Client: What is the target, and where does the binder sit?

Consultant: It is cytidine deaminase, which converts cytidine to uridine. The binder, a nanobody, is modelled against a helix near the target's N-terminus and a neighbouring strand. Every structure and outcome here comes from computation, not measurement.

Client: The target sequence is MAETEPAETASDEELLELARAARTGAYAPYSSFRVGAALGTADGRVFTGANVENASMPAGVCAERVAVPQAIMAGATELMVIAVAGDGDGPCLPCGICRQVLYEFSPALRVLATGVSGATAEFVLEHDLLPNAFGPADLR

The starting nanobody, numbered sequentially rather than by an antibody scheme, is EVKLVESGGGLVQPGGSLRLSCAASGSDFEVYIMGWYRQTPGKQRDLVADISPNGNTDYGDSVKGRFTISRDNTKNTVYLQMNSLKPEDTAVYYCYGIYSGGGIYWGQGTQVTVSS

This is the structural model for those sequences.
Amino acid sequence: MAETEPAETASDEELLELARAARTGAYAPYSSFRVGAALGTADGRVFTGANVENASMPAGVCAERVAVPQAIMAGATELMVIAVAGDGDGPCLPCGICRQVLYEFSPALRVLATGVSGATAEFVLEHDLLPNAFGPADLR
Amino acid sequence: EVKLVESGGGLVQPGGSLRLSCAASGSDFEVYIMGWYRQTPGKQRDLVADISPNGNTDYGDSVKGRFTISRDNTKNTVYLQMNSLKPEDTAVYYCYGIYSGGGIYWGQGTQVTVSS
Repeated sequence: MAETEPAETASDEELLELARAARTGAYAPYSSFRVGAALGTADGRVFTGANVENASMPAGVCAERVAVPQAIMAGATELMVIAVAGDGDGPCLPCGICRQVLYEFSPALRVLATGVSGATAEFVLEHDLLPNAFGPADLR
Repeated sequence: EVKLVESGGGLVQPGGSLRLSCAASGSDFEVYIMGWYRQTPGKQRDLVADISPNGNTDYGDSVKGRFTISRDNTKNTVYLQMNSLKPEDTAVYYCYGIYSGGGIYWGQGTQVTVSS
């Protein structure tokens, strides 16, 4: 009976599969475009999110911004990798707001992006998606 | 812990039907995203269907209109009704479940063979 492996991080492929599945939790009546996210943390937990739209579009919440607060509130603050899956054919990249939210906690975060075709792309947040970002060090 | 046990696989002729079941042991089934993937040897897993706690569903393009996923939270079971089966549907079908903040859970798989 081995409870010895509870903190293992999910594989990249598992995270991509979970991000695709998380799209079913979306509320997207205005765009009809669902996005799911699966955030892996160092302790082996996976936090999922899906976009929740609002009639006042600035009040909408991206899938990543649903997943990250759950991890923080659960004390799983070491973010290792996030998979993001959209309803489009190709990789679904985080929007600029989500890049900044992710950067706050993990500049070196690996970002796995996919879509319905199964094509994937991998990025490092601070290198590929948000270079030269404003972060906590800039407020010291 | 959650354990998932699939059943209902087997051999069927093209055009036939099967119903897969996945029984979950453990608490909190109703908060899980549940679903099915399938795998043909040597290929990537293929999304078949999933269903969220709020009842929303998603289907792979190759099965839309032919397969229906459903769940019964009183029996801790998810079902996959497979109609109009084709030889291309031959695969091992895996049940999975997840809820946010937990792990991912997979069943051991059940073989579906559509012969001809």

The first trial combines Ser52→Gly and Asp58→Asn in CDR2 with Gly101→Glu in CDR3. Does that undermine the starting interface?

Consultant: Yes, predicted binding weakens, and the swaps are dropped. Ser52 originally hydrogen-bonds to the target's Thr24 backbone, Asp58 forms salt bridges with its Arg23 and Arg34, and Gly101 pairs backbones with its Val46. The variant cannot be placed reliably, so no single swap takes the blame.

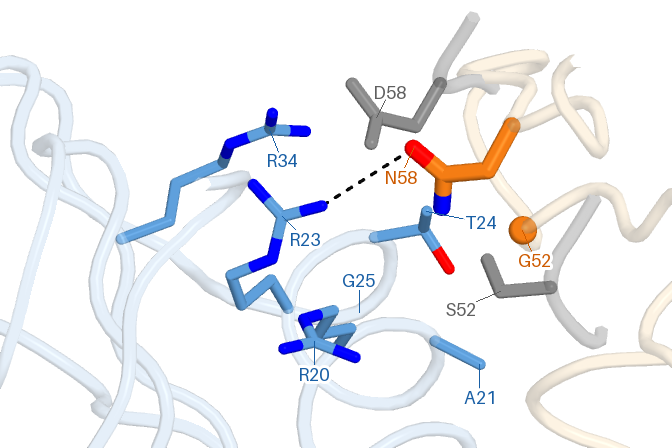
Asp58→Asn and Ser52→Gly near the target's Arg23, Thr24 and Arg34, with old side chains gray, new ones orange and target residues blue. Throughout, dashed lines are the polar contacts of just the one model drawn; a bond that most other predictions lack is treated as absent in the text.

Client: Is binding preserved with Asp50→Asn in CDR2?

Consultant: Yes, essentially preserved in the prediction. Both side chains rest against the target's Ala21, suggesting the charge matters little here. We keep Asp50.

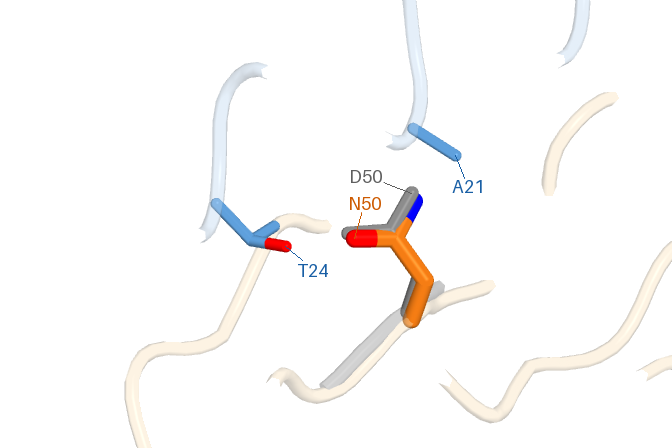
Asp50→Asn beside the target's Ala21 and Thr24.

Client: Would Gly102→Val and Ile104→Phe, both in CDR3, change binding?

Consultant: Yes, it is predicted to be stronger, and this becomes the working design. Ile104 touches the target's Glu14 and Leu18, whereas phenylalanine reaches Glu8, Ala10, Leu18 and Val46. Val102 gives up glycine's backbone hydrogen bond to Val46. The ring's broader nonpolar coverage plausibly outweighs that loss, though neither swap is isolated.

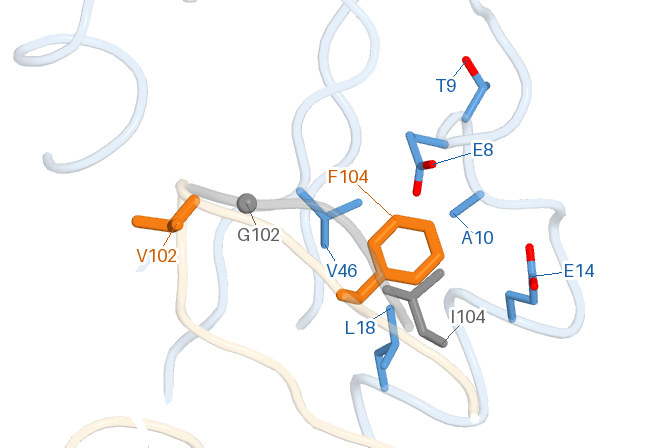
Ile104→Phe and Gly102→Val near the target's Ala10, Leu18 and Val46.

Client: With Asp28→Ser in CDR1, Ser52→Ala in CDR2 and Ile98→Leu in CDR3, should we expect improvement?

Consultant: Yes, improvement is expected, and all three carry forward. Position 28 has no lasting target contact either way. Ala52 loses serine's hydrogen bond but stays against the target's Thr24, and Leu98, like isoleucine, meets Leu18 and Thr48. The binder's Asn54 and Asn56 gain hydrogen bonds to the backbone of Gly25 and Ala26 respectively, while its Tyr37 loses one to Glu17. CDR2 may be settling more snugly, but the credit cannot be divided.

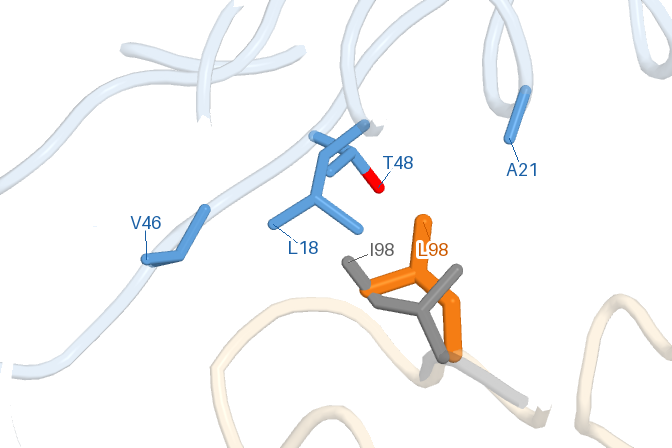
Ile98→Leu beside the target's Leu18 and Thr48.

Client: Does Asn56→Pro in CDR2 undermine the working design?

Consultant: Yes, predicted binding falls, so Asn56 stays. Its amide hydrogen-bonds to the backbone of the target's Thr24 and Ala26. Proline still touches Thr24 but has no hydrogen to donate. The neighbouring Asn54 bond also disappears, and the return of Tyr37's bond apparently cannot compensate.

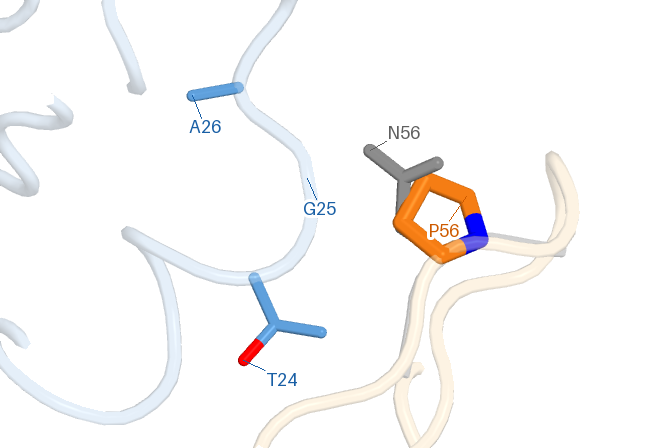
Asn56→Pro beside the target's Thr24, Gly25 and Ala26.

Client: Is binding preserved with Ile33→Val in CDR1 and Phe104→Gln?

Consultant: No, the prediction has it reduced, and both are dropped. Ile33 only grazes the target's Ala21 and Ala22, while valine sits against Ala21. Gln104 hydrogen-bonds to Glu14 and keeps Leu18, but loses Ala10 and Val46. A polar bond seems a poor trade for that nonpolar coverage, although Val33 may contribute.

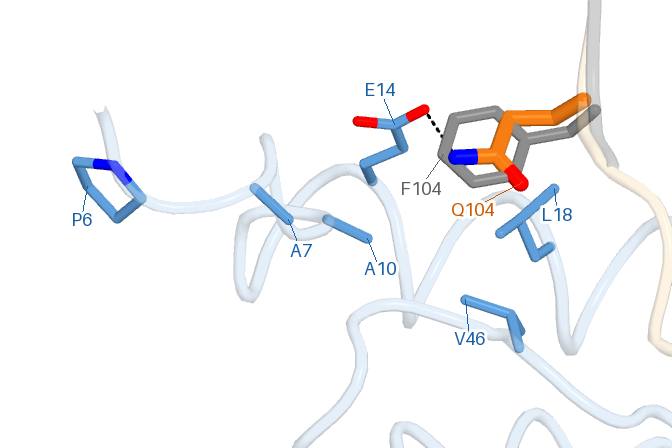
Phe104→Gln near the target's Ala10, Glu14, Leu18 and Val46.

Client: Would Thr57→Val in CDR2, together with Leu98→Ile, make any difference?

Consultant: Essentially none in predicted binding, so the working design stands. Position 57 only skims the target with either side chain. Ile98 keeps the contacts with the target's Leu18 and Thr48, and the binder's Tyr37 regains its bond to Glu17.

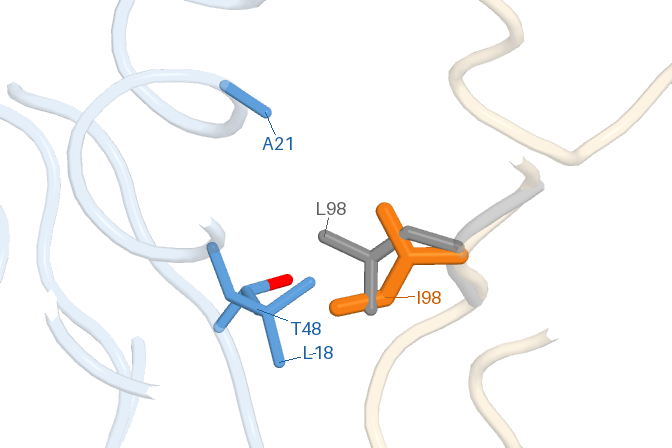
Leu98→Ile near the target's Leu18, Ala21 and Thr48.

Client: If we introduce Asn56→Ser and, in CDR3, Tyr96→Trp, should we expect improvement?

Consultant: No, expect a decline, and neither is kept. Serine, perhaps too short, loses asparagine's bonds to the target's backbone, and Asn54's bond goes too, as with proline. Position 96 shifts its contact from the target's Ala21 to Leu18. Either swap could be responsible.

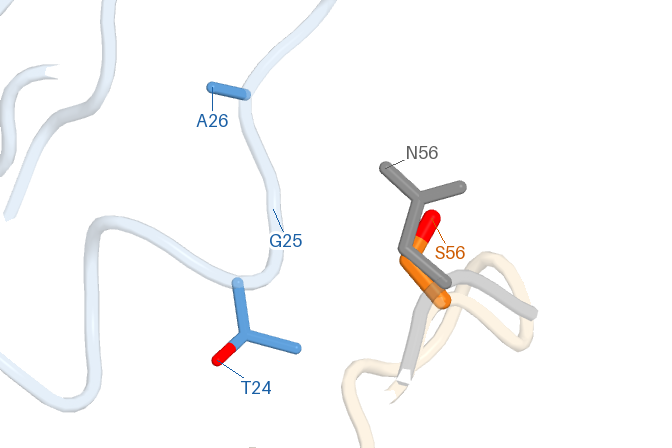
Asn56→Ser beside the target's Thr24, Gly25 and Ala26.

Client: Does Ile33→Met with Ser100→Trp in CDR3 undermine the working design?

Consultant: Yes, predicted binding drops sharply, and both are discarded. Ser100 lies against the target's Phe47 and Thr48, hydrogen-bonding to the Thr48 backbone and to Gln70, while Ile33 makes only light contact. Tryptophan may be too bulky for serine's niche, but the variant has no trustworthy placement, and Met33 cannot be cleared.

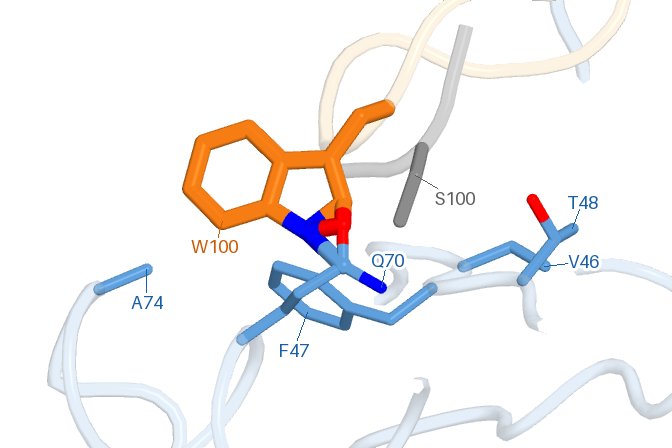
Ser100→Trp near the target's Phe47, Thr48 and Gln70.

Client: Is binding preserved with Tyr99→Asn in CDR3 and Phe104→Trp?

Consultant: Preserved and improved, by prediction, making this the working design. Position 99 stays out of regular contact. Trp104 keeps the target's Ala10, Leu18 and Val46 and adds a hydrogen bond to Glu14. The binder's Ile33 settles against Ala21, while Ser100 leaves Phe47. The larger ring is a plausible cause, though Asn99 could influence the loop's shape.

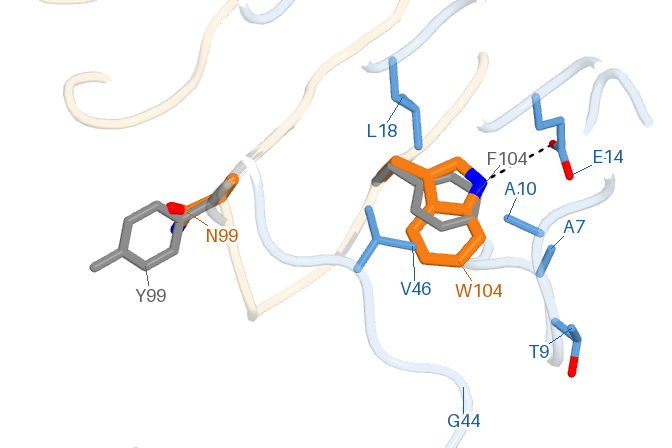
Phe104→Trp and Tyr99→Asn, with the target's Ala10, Glu14, Leu18 and Val46.

Client: Would Asp58→Tyr and Trp104→Leu leave it binding differently?

Consultant: Yes, far more weakly in the model, so neither stays. Tyr58 trades aspartate's Thr24 contact and Arg34 salt bridge for contact with the target's Arg23. Leu104 retains only Leu18, and the binder's Ile33 lifts off the helix. Lost charge pairing and lost coverage may both matter.

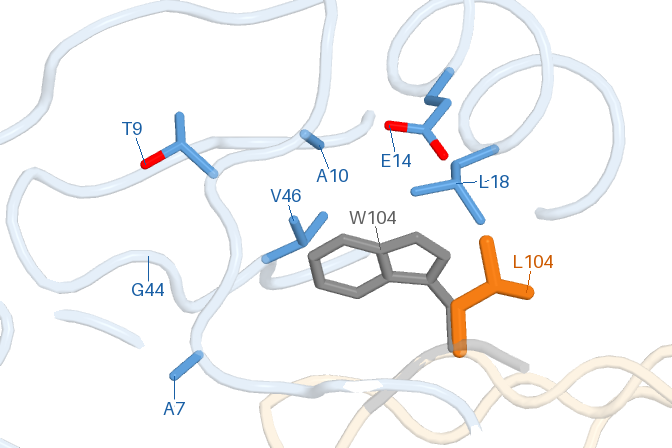
Trp104→Leu near the target's Ala10, Glu14, Leu18 and Val46.

Client: Should we expect Tyr96→Phe to improve the binder?

Consultant: Yes, a gain is predicted, and Phe96 joins the working design. Tyrosine touches the target's Ala21, and phenylalanine touches Leu18 as well. Removing the hydroxyl probably suits this nonpolar helix face. The gain comes despite the binder's Tyr37 leaving Glu17 and Trp104 losing its bond to Glu14, so that bond seems dispensable.

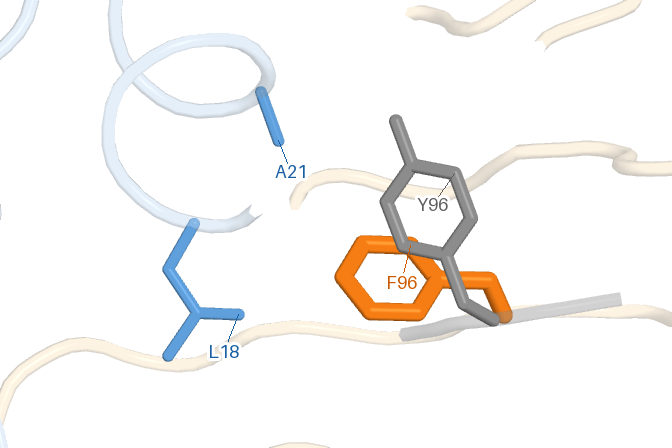
Tyr96→Phe beside the target's Leu18 and Ala21.

Client: Do Thr57→Gln and Val102→Trp undermine the working design?

Consultant: Yes, predicted binding weakens, and both are dropped. Gln57, like threonine, only brushes the target's Thr24. Val102 has no lasting contact, and tryptophan merely grazes Pro6. These contacts do not explain the decline.

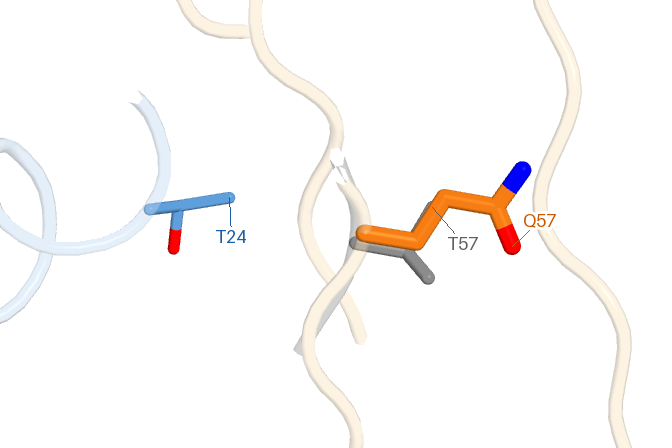
Thr57→Gln near the target's Thr24.

Client: Is binding preserved with Leu98→Ile alone?

Consultant: No, it is predicted to fall, so Leu98 stays. Both isomers meet the target's Leu18 and Thr48, and the binder's Tyr37 and Trp104 even gain contacts, so the cause is not evident. This swap made no difference alongside Thr57→Val, before Phe96, Asn99 and Trp104 arrived, so leucine's advantage may depend on its surroundings.

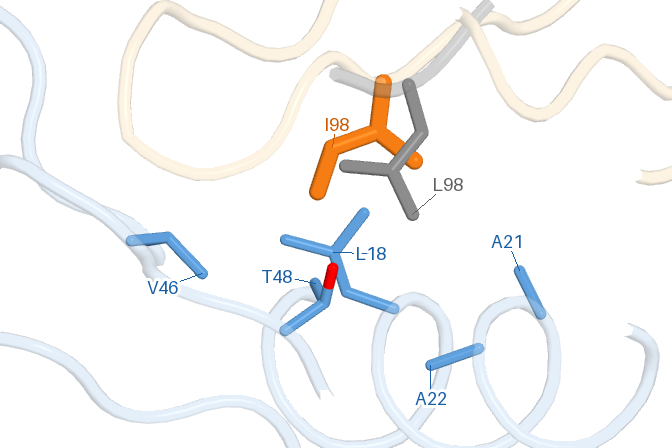
Leu98→Ile among the target's Leu18, Ala21, Val46 and Thr48.

Client: Would Gly101→Met and Tyr105→Lys, both in CDR3, change binding?

Consultant: Yes, it is predicted to be much weaker, and neither is kept. Met101 touches the target's Gln70 but loses glycine's backbone bond to Val46. The binder's Ser100 loses its bond to Thr48, and Leu98 slides from Leu18 to Ala21 and Ala22. Position 105 has no lasting contact either way. Glycine may permit a loop shape that larger residues disturb, though it is never swapped alone.

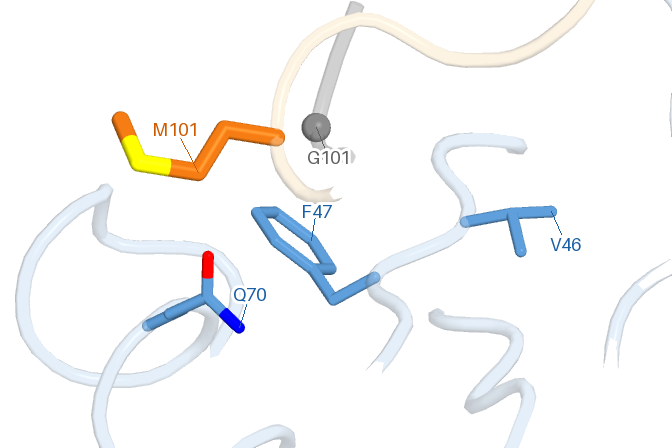
Gly101→Met near the target's Val46, Phe47 and Gln70.

Client: Which design is best overall?

Consultant: The one carrying Asp28→Ser, Ser52→Ala, Tyr96→Phe, Ile98→Leu, Tyr99→Asn, Gly102→Val and Ile104→Trp. It is predicted to bind far better than the start, with a confidently modelled interface.

Its sequence is EVKLVESGGGLVQPGGSLRLSCAASGSSFEVYIMGWYRQTPGKQRDLVADIAPNGNTDYGDSVKGRFTISRDNTKNTVYLQMNSLKPEDTAVYYCFGLNSGVGWYWGQGTQVTVSS

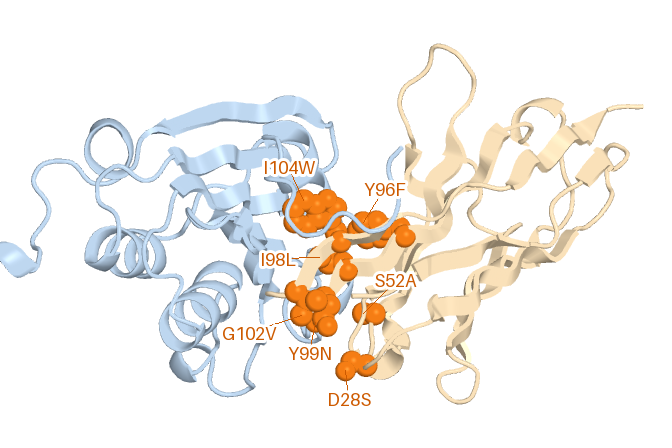
The final complex, with the target pale blue, the binder pale orange and side chains that differ from the start as orange spheres.

Client: So what does this target want from a binder?

Consultant: The predictions favor nonpolar coverage of the target's Ala10, Leu18, Ala21 and Val46, supplied by the binder's Phe96, Leu98 and a large aromatic at 104, with Ile33 alongside. They favor keeping small Ser100 and Gly101, which hydrogen-bond to the target's strand, and Asn54 and Asn56, which bond to its backbone around Gly25. Asp58 pairs with the target's Arg34, and framework Arg45 with its Glu17.

They disfavor replacing Asn56 with proline, and designs with bulk at 100 or 101, a smaller nonaromatic residue at 104, or no negative charge at 58. Those last three warnings come from combined swaps, so they are less certain.